# Designing a minibinder against a Lactococcus flavodoxin-like protein

The target is a flavodoxin-like domain-containing protein from Lactococcus.

Target sequence: MKYAVRYASRGGNTKAVAEVIADKVGVKALHAYEPITEEVDVLFVGGGVLFNSPTKELKEFLASLDGTKVKEIVAFSTAEFSGATIKKIEAAAKEKGIKVNSESLLLKLSYQGFSLFAPAGGDLKENQVKEVKSFVDKIVGE

Starting binder sequence: PSAEERRARRIYKAGLQRVYDKYKDDREALLDILEEHAEAAGLFLTRDELDEVIENIKEMLASNF

All structures and binding effects described here come from computation rather than measurement.

Step 1. Together, the binder substitutions G15S and M60Y make the modelled interaction far weaker. In the starting design, Gly15 in helix 1 grazes target Phe114, and Met60 in helix 3 rests on target Phe51 and Asn52. The variant has no reliable placement, so crowding by either larger side chain is only a possible explanation.

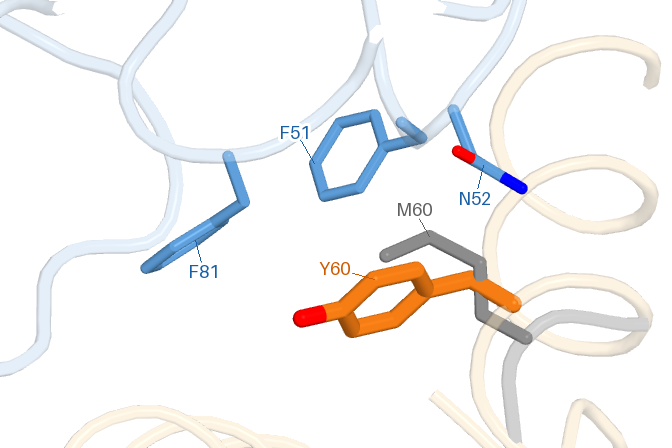
M60Y overlaid on the earlier pose, with the old side chain gray, the new one orange and target Phe51, Asn52 and Phe81 blue. In every panel, a dashed line is a polar contact in that particular model; the text follows the consensus of the predictions, so the two can differ.

Step 2. T46D is predicted to be beneficial. Thr46, in the binder loop before helix 3, has no steady target contact, whereas Asp46 forms a salt bridge with target Lys56. Binder Glu49 also settles against that lysine, while Leu45 loses its packing on target Arg10. The added charge pair probably explains the gain, and this variant becomes the running best.

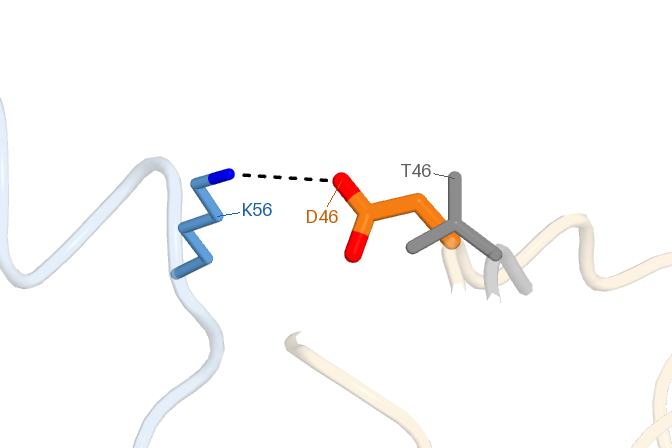
T46D beside target Lys56.

Step 3. With L30W and L43V, computed binding goes up. Position 30 makes no lasting target contact with either side chain. In the loop, Val43 keeps leucine's contacts with target Arg10 and Phe117 and adds Ala120, which also gains a backbone hydrogen bond to binder Ala41. Binder Leu34 shifts from target Leu116 to Phe51. The shorter valine may allow a closer fit, though neither substitution is tested alone. Both are carried forward.

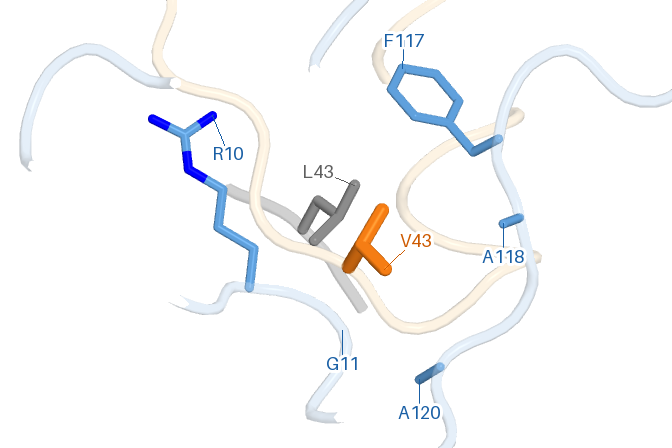
L43V among target Arg10, Gly11, Phe117, Ala118 and Ala120.

Step 4. E52D is expected to hurt. Glu52 in helix 3 forms a salt bridge with target Lys59, but Asp52 hardly reaches it. The hydrogen bond from binder Asn56 to the backbone of target Phe51 also disappears. Aspartate keeps the charge but is one methylene shorter, apparently too short for this pairing. The running best is unchanged.

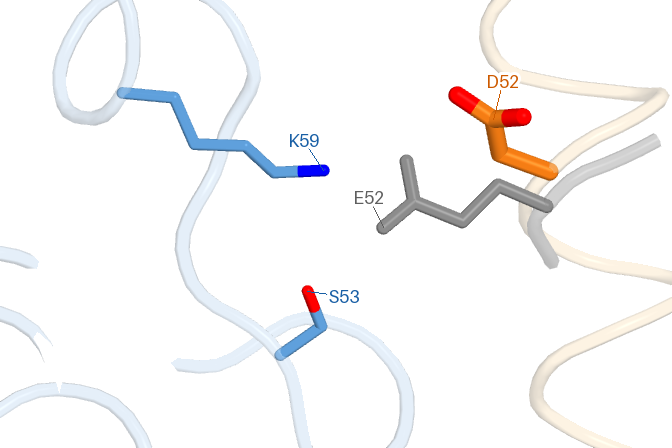
E52D near target Ser53 and Lys59.

Step 5. Combining E49V with M60N sends computed binding sharply down. In the running best, Glu49 pairs with target Arg10 and hydrogen-bonds to the backbone of target Lys56, while Met60 covers target Phe51. Valine's side chain can make neither polar interaction, and asparagine offers less nonpolar surface than methionine. Either loss could matter, but the variant yields no dependable complex to inspect.

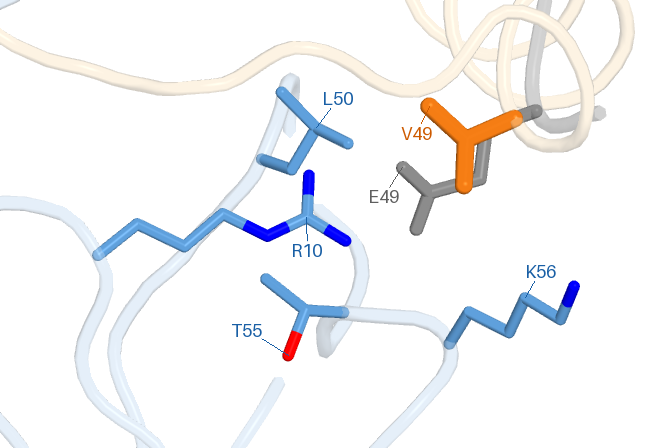
E49V overlaid on the earlier pose, with target Arg10, Leu50, Thr55 and Lys56.

Step 6. The pair Y12M and D51E is predicted to be deleterious. Met12 still meets target Phe81 and Phe114, and position 51 has no steady contact before or after. Other contacts rearrange, and binder Ala41 loses its hydrogen bond to target Ala120. A flexible methionine may fit the two target rings less well than tyrosine does, though D51E could contribute.

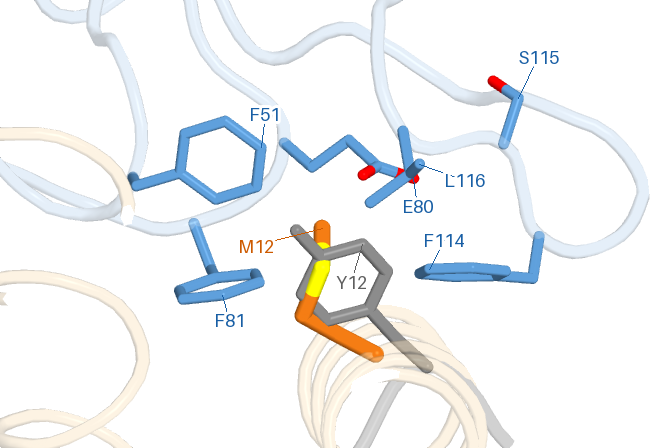
Y12M with nearby target residues, including Phe51, Phe81 and Phe114.

Step 7. A8F and N56K together are expected to hurt greatly. In the running best, the small Ala8 lies against target Phe81, and Asn56 both touches target Phe51 and hydrogen-bonds to its backbone. The variant cannot be placed with confidence. A bulky ring may not fit at position 8, or lysine may fail to reproduce asparagine's bonding geometry.

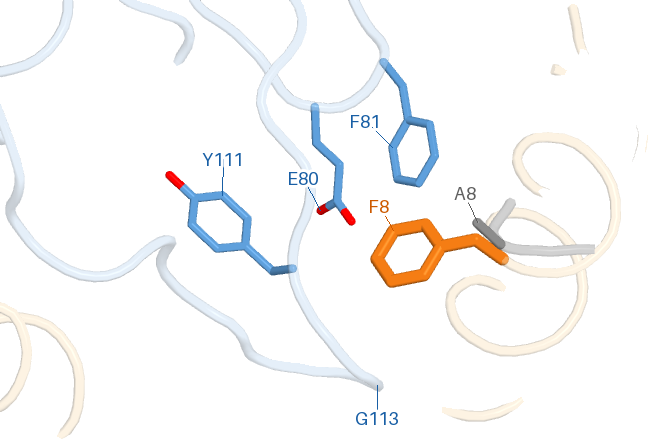
A8F overlaid on the earlier pose, with target Glu80, Phe81, Tyr111 and Gly113.

Step 8. F44E weakens the modelled interaction. Phe44 in the binder loop lies against target Arg10, whereas Glu44 only brushes it, despite the complementary charge. Binder Ala41 also leaves target Phe117, and binder Asn56 loses its hydrogen bond. Arginine can pack well against an aromatic face, which here seems more useful than another acid.

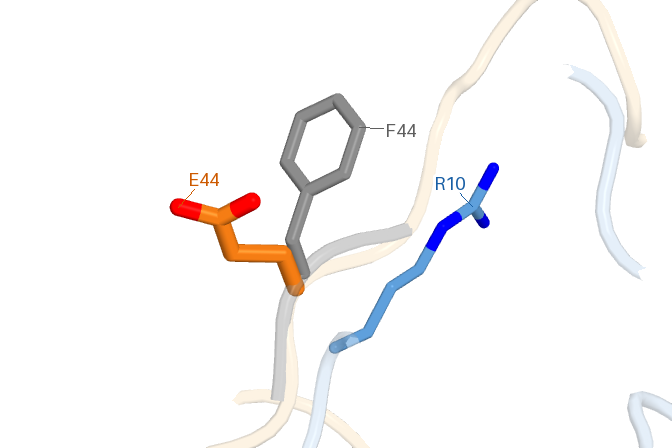
F44E beside target Arg10.

Step 9. With R9D and G15Y, computed binding falls steeply. Binder Arg9 rests on target Phe81, close to the like charge of target Lys108. Aspartate would remove that repulsion but also the long side chain available for packing, and tyrosine at position 15 might crowd target Phe114. Without a trustworthy model of the variant, these possibilities stay unresolved.

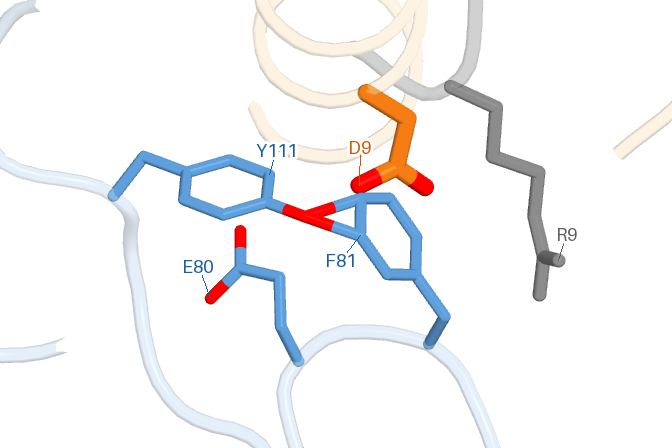
R9D near target Glu80, Phe81 and Tyr111.

Step 10. H37Q with the reversion V43L makes the modelled interaction weaker. His37 in helix 2 touches target Leu116 and Phe117, but Gln37 keeps only Phe117. Leu43 gives up target Ala120, and binder Ala41 loses its hydrogen bond there. This mirrors step 3 and supports valine at position 43, although the histidine change may share the responsibility.

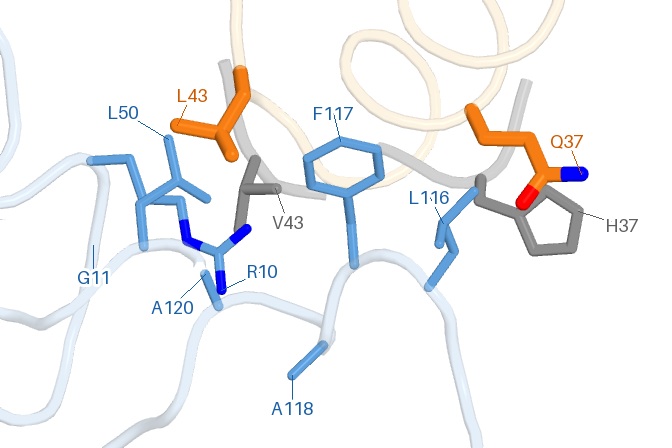
V43L and H37Q with target residues including Arg10, Leu116, Phe117 and Ala120.

Step 11. N56E is predicted to be strongly deleterious. Asn56 packs against target Phe51 and bonds to its backbone, while Glu56 lies against target Asn52 and Ser53 instead. An amide can donate a hydrogen bond and a charged carboxylate cannot, which plausibly accounts for much of the effect.

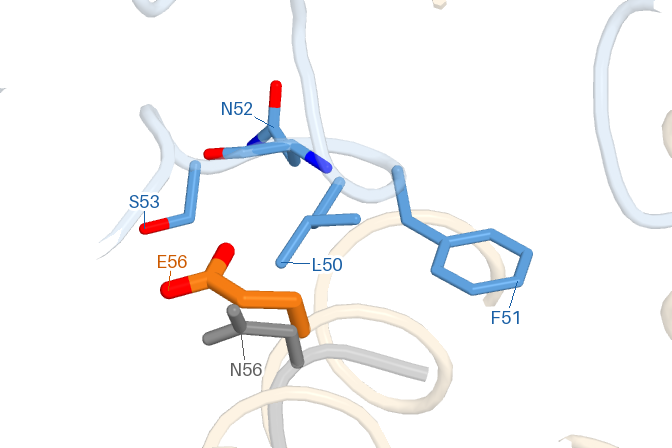
N56E beside target Leu50, Phe51, Asn52 and Ser53.

Step 12. R9F plus A41V lowers computed binding by a large margin. Phe9 retains the contact with target Phe81. Val41 keeps the backbone bond to target Ala120 but meets Pro119 in place of Phe117. Binder Val43 also loses target Phe117, and binder Asn56 loses its hydrogen bond. Branching at position 41 may disturb the fit, though its effect is not isolated.

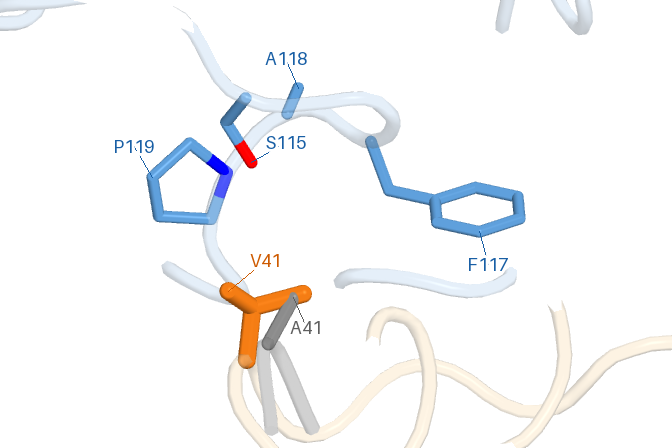
A41V among target Ser115, Phe117, Ala118 and Pro119.

Step 13. L45F and E52D together are expected to help. Leu45 only skims target Arg10 and Phe117, whereas the larger Phe45 packs against the Phe117 ring. Asp52 again gives up the salt bridge to target Lys59. Because E52D alone is unfavorable on the same design in step 4, the gain most likely comes from the new aromatic contact. Both substitutions enter the running best.

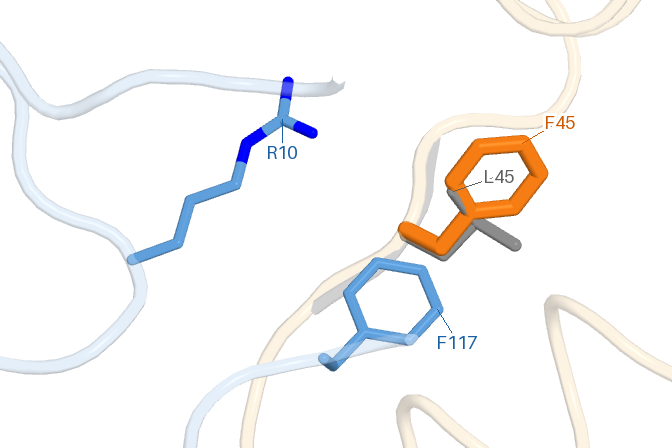
L45F with target Arg10 and Phe117.

Step 14. After F44N, the modelled interaction is much weaker. Asn44 scarcely contacts target Arg10, against which Phe44 packs, and binder Glu49 loses contact with target Leu50. As in step 8, a polar replacement does poorly. Since this one is uncharged, loss of the ring is the likelier common cause.

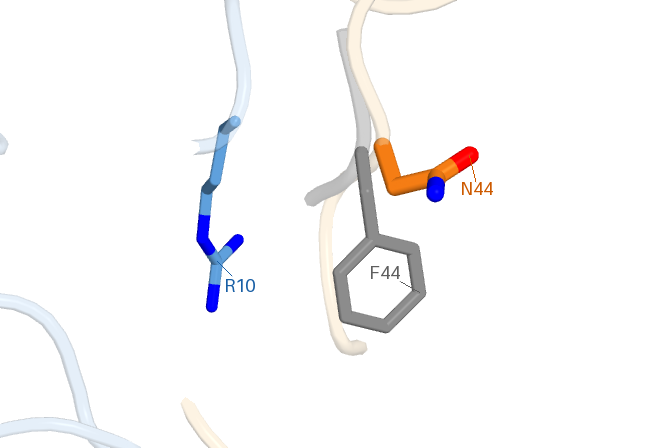
F44N beside target Arg10.

Step 15. A41E with V43Y is predicted to be highly deleterious. Both positions lose target Phe117: Glu41 touches only target Ala120, without the backbone hydrogen bond, and Tyr43 touches only target Arg10. Binder Phe44 also comes off that arginine. Together with steps 10 and 12, this suggests there is little room for larger side chains here.

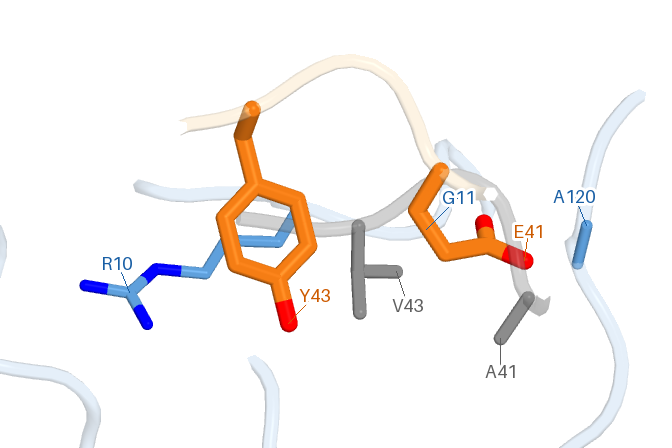
V43Y and A41E with target Arg10, Gly11 and Ala120, the old binder overlaid on the new pose.

Step 16. Computed binding drops heavily with I11L and N56D. In the running best, Ile11 lies on target Gly113 and Asn56 bonds to the backbone of target Phe51. The variant's position on the target is uncertain. Aspartate matches asparagine's size but lacks its donor group, consistent with step 11, although I11L may also matter.

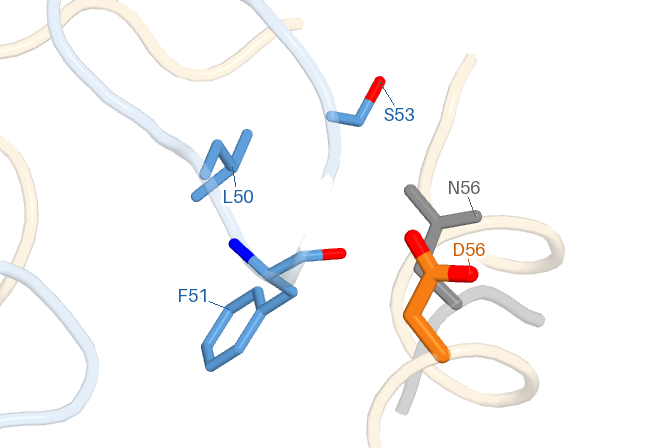
N56D near target Leu50, Phe51 and Ser53.

Step 17. Y12M alone is expected to hurt severely. Tyr12 packs against target Phe81 and Phe114, and with methionine no convincing complex emerges. This supports a need for the aromatic ring, though the contacts do not explain why the loss is larger than in step 6.

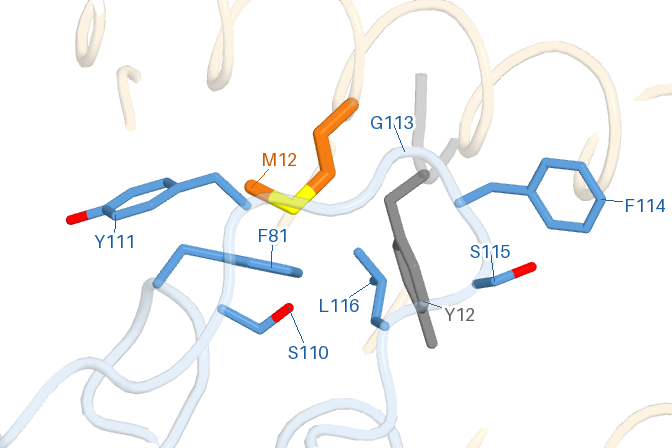
Y12M with target residues including Phe81, Tyr111, Phe114 and Leu116.

The best design overall is that of step 13, carrying L30W, L43V, L45F, T46D and E52D. Its predicted binding is far better than that of the starting design, and its interface is modelled with confidence.

Final binder sequence: PSAEERRARRIYKAGLQRVYDKYKDDREAWLDILEEHAEAAGVFFDRDELDDVIENIKEMLASNF

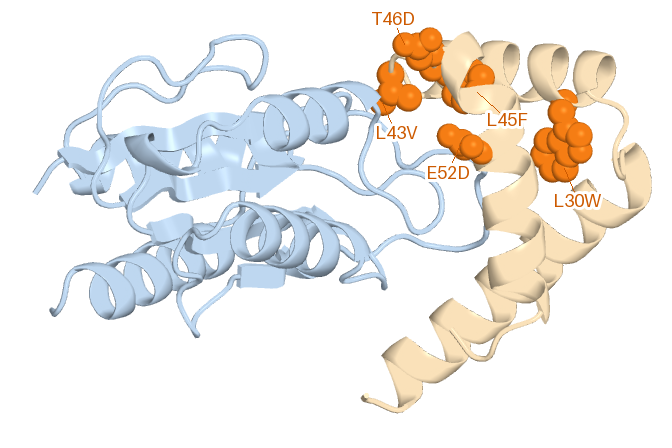
The whole final complex, with the target pale blue, the binder pale orange and the side chains that differ from the start as orange spheres.

The predictions favor a binder that covers the phenylalanines in this target's loops. Binder Tyr12 meets target Phe81 and Phe114, while binder Val53, Ile57 and Met60 gather on target Phe51. Position 56 appears to need asparagine's amide to bond to the Phe51 backbone. Around target Phe117, the favored arrangement combines His37, small side chains at 41 and 43, and an aromatic ring at 45. The target's basic residues take different partners: Lys56 pairs with binder Asp46 and Asp48, and Arg10 receives both a salt bridge from Glu49 and packing from Phe44. Trp30 has no demonstrated role, and glutamate may still be preferable at 52.

The clearest things to avoid are methionine at binder position 12, polar replacements for Phe44 and an acid at 56. Paired substitutions also argue, less directly, against added bulk at 8, 15, 41 and 43, and against replacing Arg9, Glu49 or Met60.